Interviewer: The target is a YqcC-like domain-containing protein from Pseudomonadaceae.

Target sequence: MSQADWQALSESLAELERLMRELALWSEQAPQPQRMNSRAPFFVDTLAFEEWLQWVFIPRMRVIAEQRAGLPPGCNVTPMGEEAFIHLAGRQQALLTVLARIDRLATRLAD

Starting minibinder: MTFEEFVKELSEEENEEEILKLLEERLKILINHFLKKEKRPLSEKERKEKEERLRRIFEASIIWLNPEFFEIFLKKKRRR

A model of the two together, with the target as the first chain:
Amino acid sequence: MSQADWQALSESLAELERLMRELALWSEQAPQPQRMNSRAPFFVDTLAFEEWLQWVFIPRMRVIAEQRAGLPPGCNVTPMGEEAFIHLAGRQQALLTVLARIDRLATRLAD
Amino acid sequence: MTFEEFVKELSEEENEEEILKLLEERLKILINHFLKKEKRPLSEKERKEKEERLRRIFEASIIWLNPEFFEIFLKKKRRR
Repeated sequence: MSQADWQALSESLAELERLMRELALWSEQAPQPQRMNSRAPFFVDTLAFEEWLQWVFIPRMRVIAEQRAGLPPGCNVTPMGEEAFIHLAGRQQALLTVLARIDRLATRLAD
Repeated sequence: MTFEEFVKELSEEENEEEILKLLEERLKILINHFLKKEKRPLSEKERKEKEERLRRIFEASIIWLNPEFFEIFLKKKRRR
């Protein structure tokens, strides 16, 4: 049940990074510290969604997956990606597929 | 854990009424973000219907919507 799902989550996080790099959504430069100090969901007031994925979501999810410590309920990042990546004119489809896979895995792994 | 179970655990350490109010305020921020992205004016009926749809989409995501509660969740899991 959970061992395969934890492995699949780790693999999906790696694929997410790979696709973000391919789509030029991955940055070598971290956001300024004050932008990382948001109290809004998804840091929607200070970060673009791809910045939140790279600098908040992926690092947090990797720590959880390494420790196999249950996930909080309600992971649903796909709608943010659908909104944020519409400008990619269809090139985002593989990225959205991976986000949907992560949402499904996180739901199964919610403790 | 479910959303309700998470709120219950927070209530054991925090004021439940204030927690629920904070969660609602954060959900409204996200809903308004999506409403502002509309390219055309919405009728009052259309706006209300969209708000209700967005609420259903995100209400279960409240922990992910609020960075403070996400960190509280991670801290609790590490202690177990």

Designer: All structures and outcomes here are computed predictions, not measurements.

Interviewer: Binder Phe34, in helix 2, rests against target Met80 and Glu83. How would you categorise Phe34 to Ala?

Designer: Strongly affinity-reducing, by prediction. The mutant has no reliable placement on the target, probably because a methyl group cannot cover the surface that the ring does.

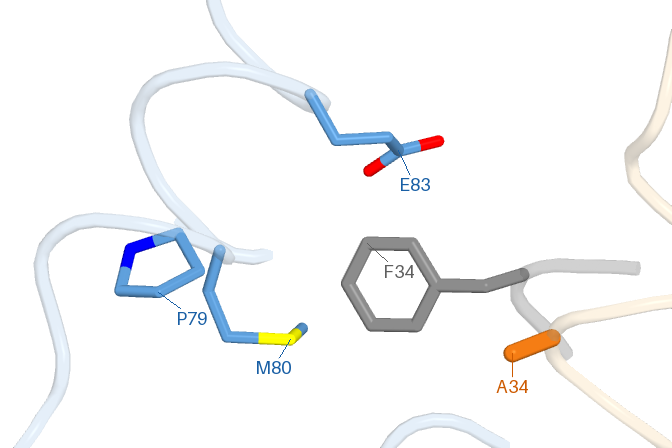
Phe34 to Ala, overlaid on the earlier pose, with the old side chain gray, the new one orange, and target Pro79, Met80 and Glu83 blue. The close-ups each come from a single predicted structure, whose polar contacts are dashed; the text counts only contacts that most of the models share.

Interviewer: Binder Leu74, in helix 4, touches target Ile64. What is your verdict on Leu74 to Glu?

Designer: Neutral; predicted binding is flat. The binder sits differently and the glutamate finds no lasting partner, which suggests the leucine's contact is dispensable. The baseline stays.

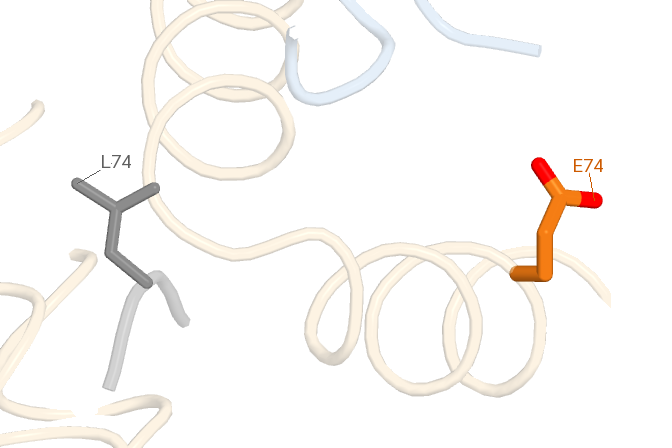
Leu74 to Glu, with the old binder overlaid on the new pose.

Interviewer: Binder Ser61, in helix 3, hydrogen-bonds to the backbone of target Gly74. Is Ser61 to Asn likely to reinforce the interaction?

Designer: Yes, greatly, in the prediction, and this becomes the baseline. Asn61 lies against target Asn76 and hydrogen-bonds to its backbone, so the longer polar side chain may fit this loop better. The pose shifts, trading several nonpolar contacts for salt bridges from binder Lys50 and Arg53 to target Glu83, and bringing binder Ile57 against target Phe42.

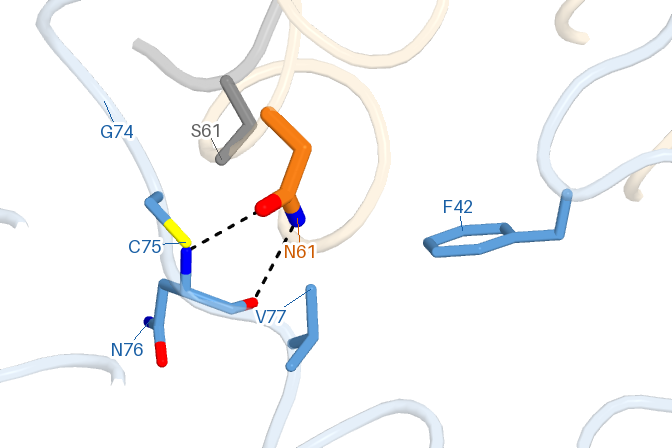
Ser61 to Asn, with target Phe42, Gly74, Cys75, Asn76 and Val77.

Interviewer: Binder Ile29, in helix 2, only grazes target Ala40 and Val44. Which category fits Ile29 to Phe?

Designer: Predicted affinity falls sharply. The ring settles against target Ala40, Val44 and Asp45, but these added contacts do not explain the loss.

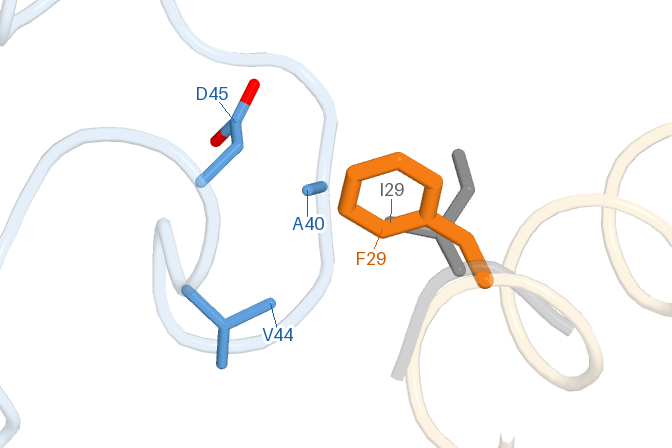
Ile29 to Phe, with target Ala40, Val44 and Asp45.

Interviewer: Binder Ala60, in helix 3, brushes target Gly74, Cys75 and Asn76. How do you judge Ala60 to Gly?

Designer: Very unfavourable; modelled binding drops steeply. Glycine skims target Pro73 and Gly74, and the salt bridges from binder Lys50 and Arg53 disappear. Its flexibility may loosen the helix that carries them.

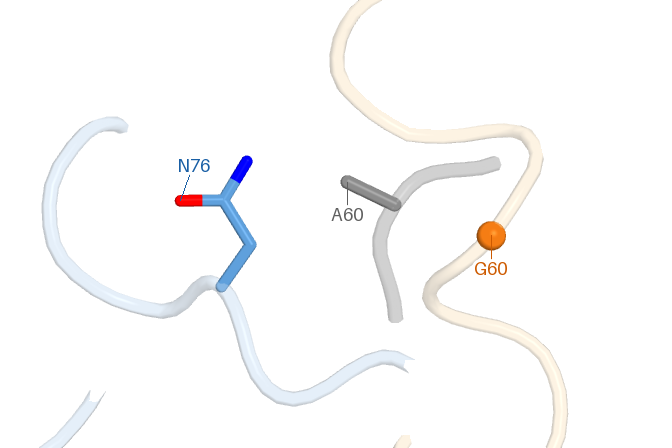
Ala60 to Gly, with target Asn76.

Interviewer: Binder Leu65, ending helix 3, sits against target Pro41 and Phe42. Would Leu65 to Ser strengthen the interaction?

Designer: Yes, it is predicted to, and the substitution joins the baseline. Serine keeps both contacts, its backbone hydrogen-bonds to that of target Phe42, and binder Pro67 meets target Phe43. This closer pairing with the target's loop probably helps, though a backbone bond need not be unique to serine.

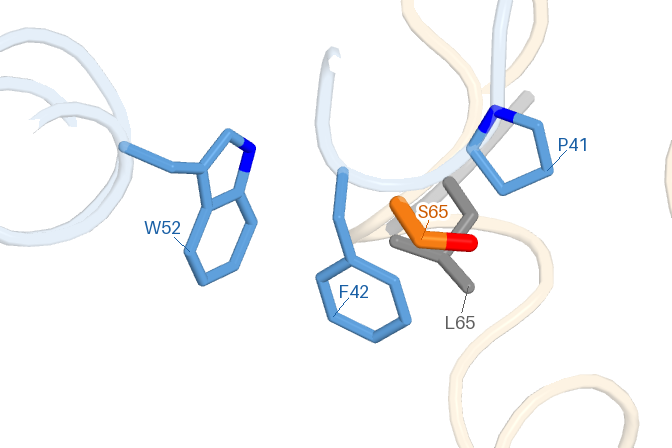
Leu65 to Ser, with target Pro41, Phe42 and Trp52.

Interviewer: Binder Phe58, in helix 3, touches target Pro41. How would you class Phe58 to Leu?

Designer: Affinity-neutral, as computed. Leucine reaches the same proline, so an aromatic ring seems unnecessary. The baseline keeps Phe58.

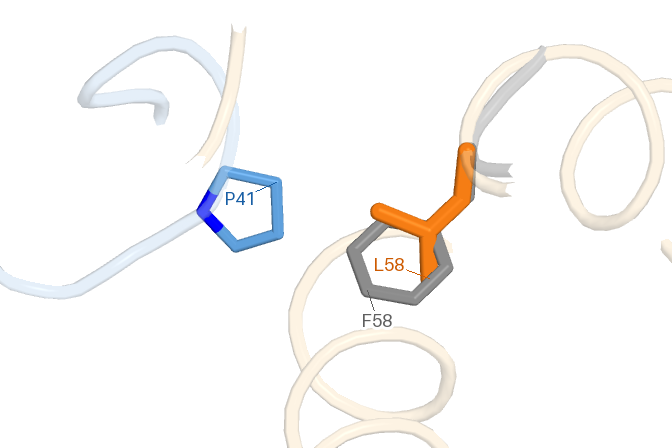
Phe58 to Leu, with target Pro41.

Interviewer: And your verdict on binder Phe58 to Met, at that same contact?

Designer: Neutral; expected binding is level, and the baseline stands. Methionine also meets target Pro41, which apparently accepts various sizeable nonpolar partners.

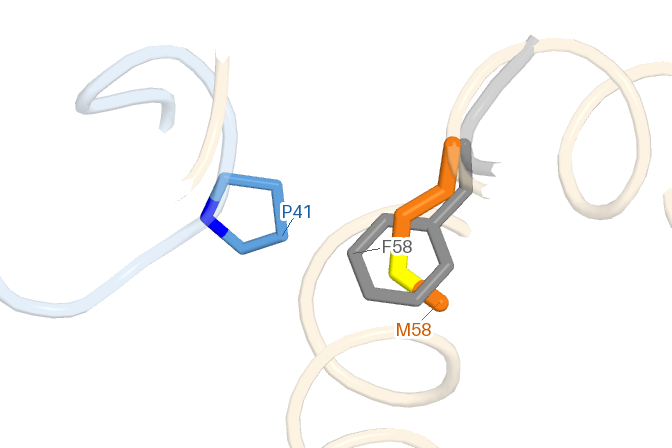
Phe58 to Met, with target Pro41.

Interviewer: Binder Arg53, in helix 3, forms a salt bridge with target Glu83. Is Arg53 to Gln likely to reinforce binding?

Designer: No, the prediction leaves it as is. Glutamine hydrogen-bonds to the same glutamate, perhaps compensating for the lost charge. Arg53 stays.

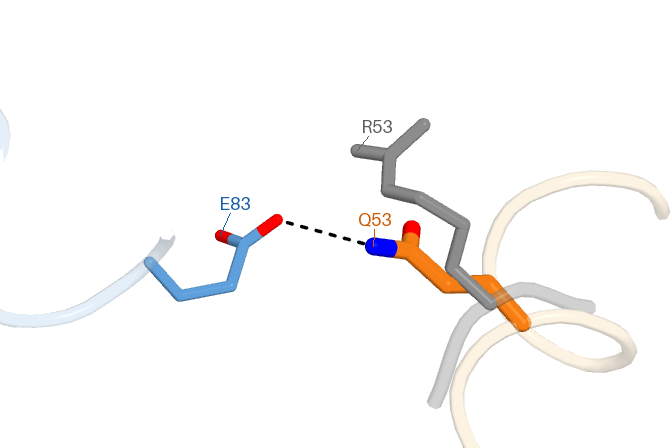
Arg53 to Gln, with target Glu83.

Interviewer: Binder Asn66, in a loop, grazes target Pro41, while binder Phe70, in helix 4, lies against target Arg60, Ile64 and Pro72. How would you categorise Asn66 to Ser with Phe70 to Glu?

Designer: Affinity-enhancing, by prediction, so both enter the baseline. Ser66 has no stable contact, while Glu70 forms a salt bridge with target Arg60. Binder Trp64 gains target Ile64 and Leu71, as binder Phe73 leaves target Leu71 and Pro72. The charge pairing plausibly helps, but neither substitution can be credited alone.

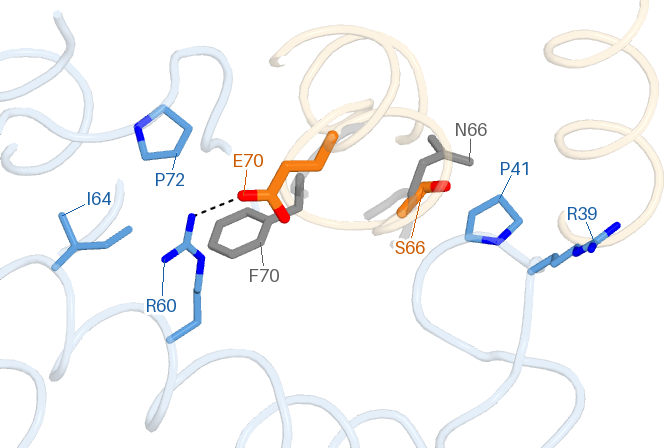
Asn66 to Ser and Phe70 to Glu, with target Arg39, Pro41, Arg60, Ile64 and Pro72.

Interviewer: Binder Leu10, in a loop, has no consistent target contact. What verdict does Leu10 to Tyr get?

Designer: Neutral; computed binding holds steady, and Leu10 remains. Tyrosine reaches target Pro73, a contact perhaps too peripheral to matter.

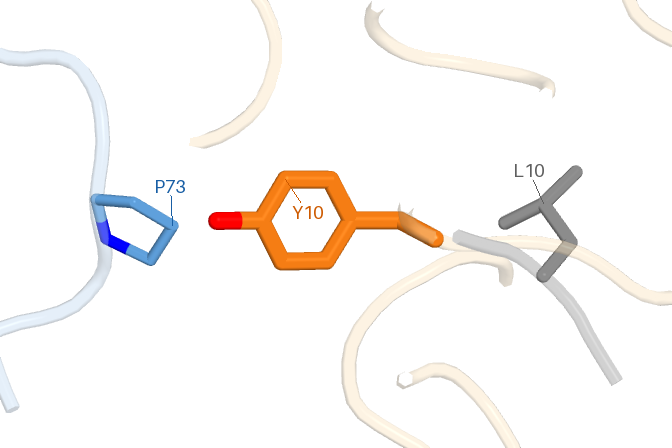
Leu10 to Tyr, with target Pro73.

Interviewer: Binder Asn61 now touches target Phe42 and Asn76, hydrogen-bonding to the latter's backbone. Would Asn61 to Ser reinforce the interaction?

Designer: No, it is predicted to undermine it. Serine keeps the hydrogen bond and the Phe42 contact but no longer nestles against Asn76. Asparagine's advantage may therefore lie in that extra packing.

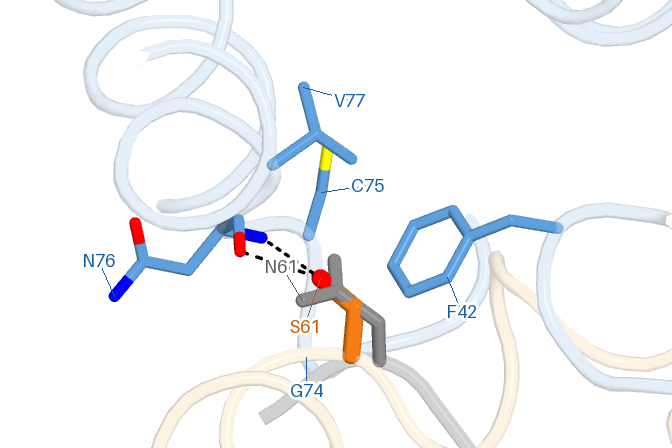
Asn61 to Ser, with target Phe42, Gly74, Cys75, Asn76 and Val77.

Interviewer: In binder helix 3, Lys50 forms a salt bridge with target Glu83, which binder Leu54 only brushes. Where do you place Lys50 to Leu with Leu54 to Phe?

Designer: Affinity-reducing, as modelled. Leu50 loses touch with the target, while Phe54 leans on Glu83. A ring is probably a poor replacement for a positive charge beside a carboxylate, though the two effects cannot be separated.

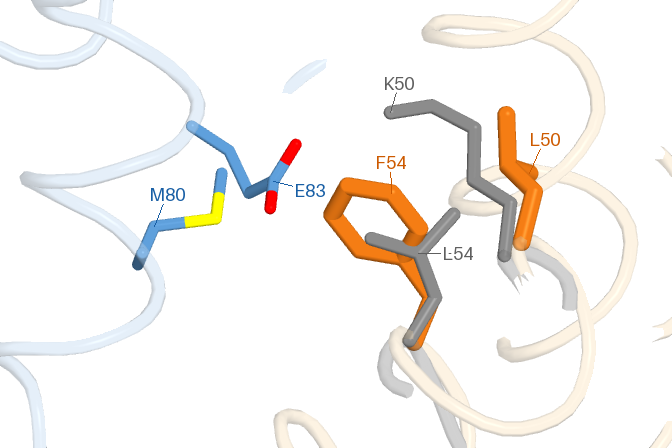
Lys50 to Leu and Leu54 to Phe, with target Met80 and Glu83.

Interviewer: Back at binder Asn61, against target Phe42 and Asn76, how do you judge Asn61 to Tyr?

Designer: Very unfavourable; predicted binding falls a long way. No dependable pose emerges, possibly because the ring is too bulky for the space asparagine occupies.

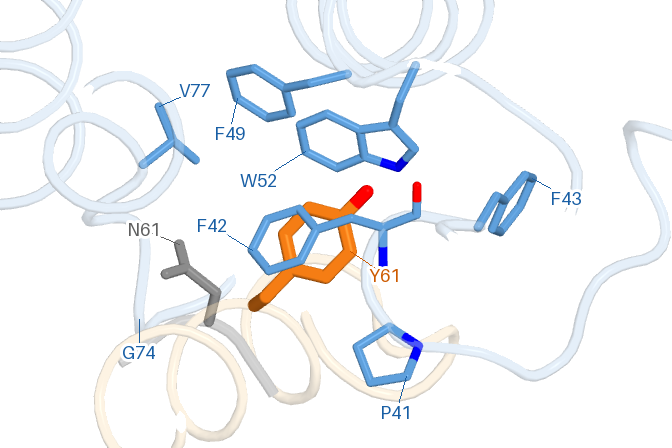
Asn61 to Tyr, overlaid on the earlier pose, with target residues including Pro41, Phe42, Trp52 and Val77.

Interviewer: Binder Ala60 now rests on target Asn76. Is Ala60 to Gly likely to strengthen binding in this baseline?

Designer: No, the prediction is again much weaker. Glycine only grazes target Pro73 and Gly74, binder Lys50 and Arg53 lose target Glu83, and binder Ile57 loses target Phe42. Alanine's methyl group seems to keep helix 3 seated.

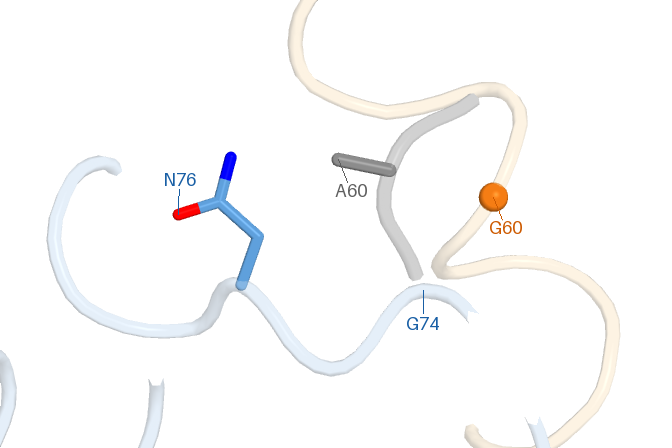
Ala60 to Gly, with target Gly74 and Asn76.

Interviewer: Binder Leu30, in helix 2, touches target Val44, and binder Ser65 meets target Pro41 and Phe42. How would you categorise Leu30 to Phe with Ser65 to Met?

Designer: Affinity-reducing, by prediction. Phe30 spreads across target Pro41, Phe42, Val44 and Met80, and Met65 keeps serine's contacts, including the backbone bond. Binder Phe34 loses target Glu83, so the added bulk may disturb nearby packing, but either substitution could be responsible.

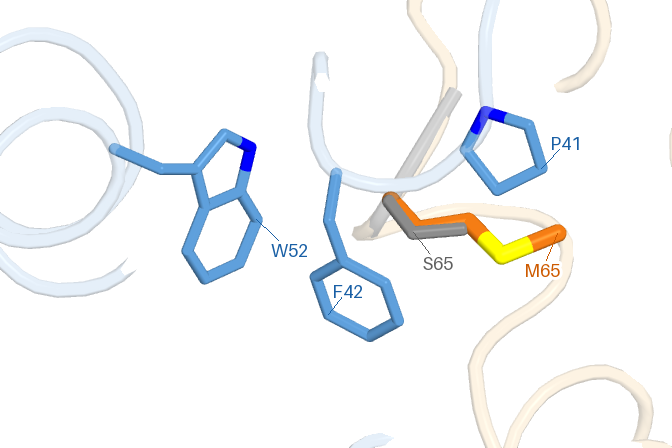
Ser65 to Met, with target Pro41, Phe42 and Trp52.

Interviewer: Binder Arg53 now forms salt bridges with target Glu82 and Glu83, and binder Glu70 with target Arg60. Would Arg53 to Gly with Glu70 to Asp reinforce the interaction?

Designer: No, it is expected to weaken. Asp70 keeps its salt bridge, while Gly53 has no lasting contact. Losing a polar partner for the glutamates and putting glycine in a helix could both cost something, as could aspartate's shorter reach.

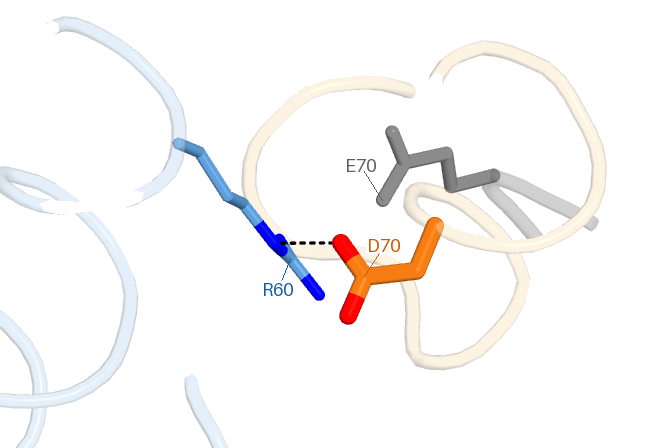
Glu70 to Asp, with target Arg60 and the old binder overlaid on the new pose.

Interviewer: Which design comes out best overall?

Designer: The one carrying Ser61 to Asn, Leu65 to Ser, Asn66 to Ser and Phe70 to Glu. It is predicted to bind far better than the start, with a confidently modelled interface.

Final sequence: MTFEEFVKELSEEENEEEILKLLEERLKILINHFLKKEKRPLSEKERKEKEERLRRIFEANIIWSSPEFEEIFLKKKRRR

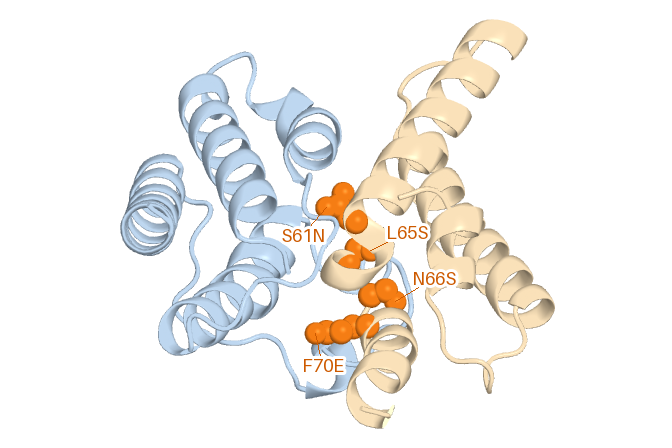
The final complex, with the target pale blue, the binder pale orange, and side chains that differ from the start as orange spheres.

Interviewer: What does this target want from a binder?

Designer: The predictions favour a close fit between helix 3 and two target loops. That means alanine at binder position 60 and asparagine at 61 against target Asn76, and serine rather than leucine at 65 beside target Pro41 and Phe42.

They also favour nonpolar cover, with binder Phe34 on target Met80 and Phe, Leu or Met at binder position 58. Binder Ile57 meets target Phe42, Pro79 and Met80, and binder Trp64 lies among target Phe57, Met61, Ile64 and Pro72, although no mutant tests those two positions.

Around this core, the favoured design pairs charges: binder Lys50 and Arg53 with target Glu83, and binder Glu70 with target Arg60. Glutamine also serves at 53, and the evidence for 50 and 70 comes from paired substitutions.

In the binder, the predictions argue against glycine at 60, alanine at 34, tyrosine at 61 and phenylalanine at 29. Extra contact alone does not reliably improve predicted binding.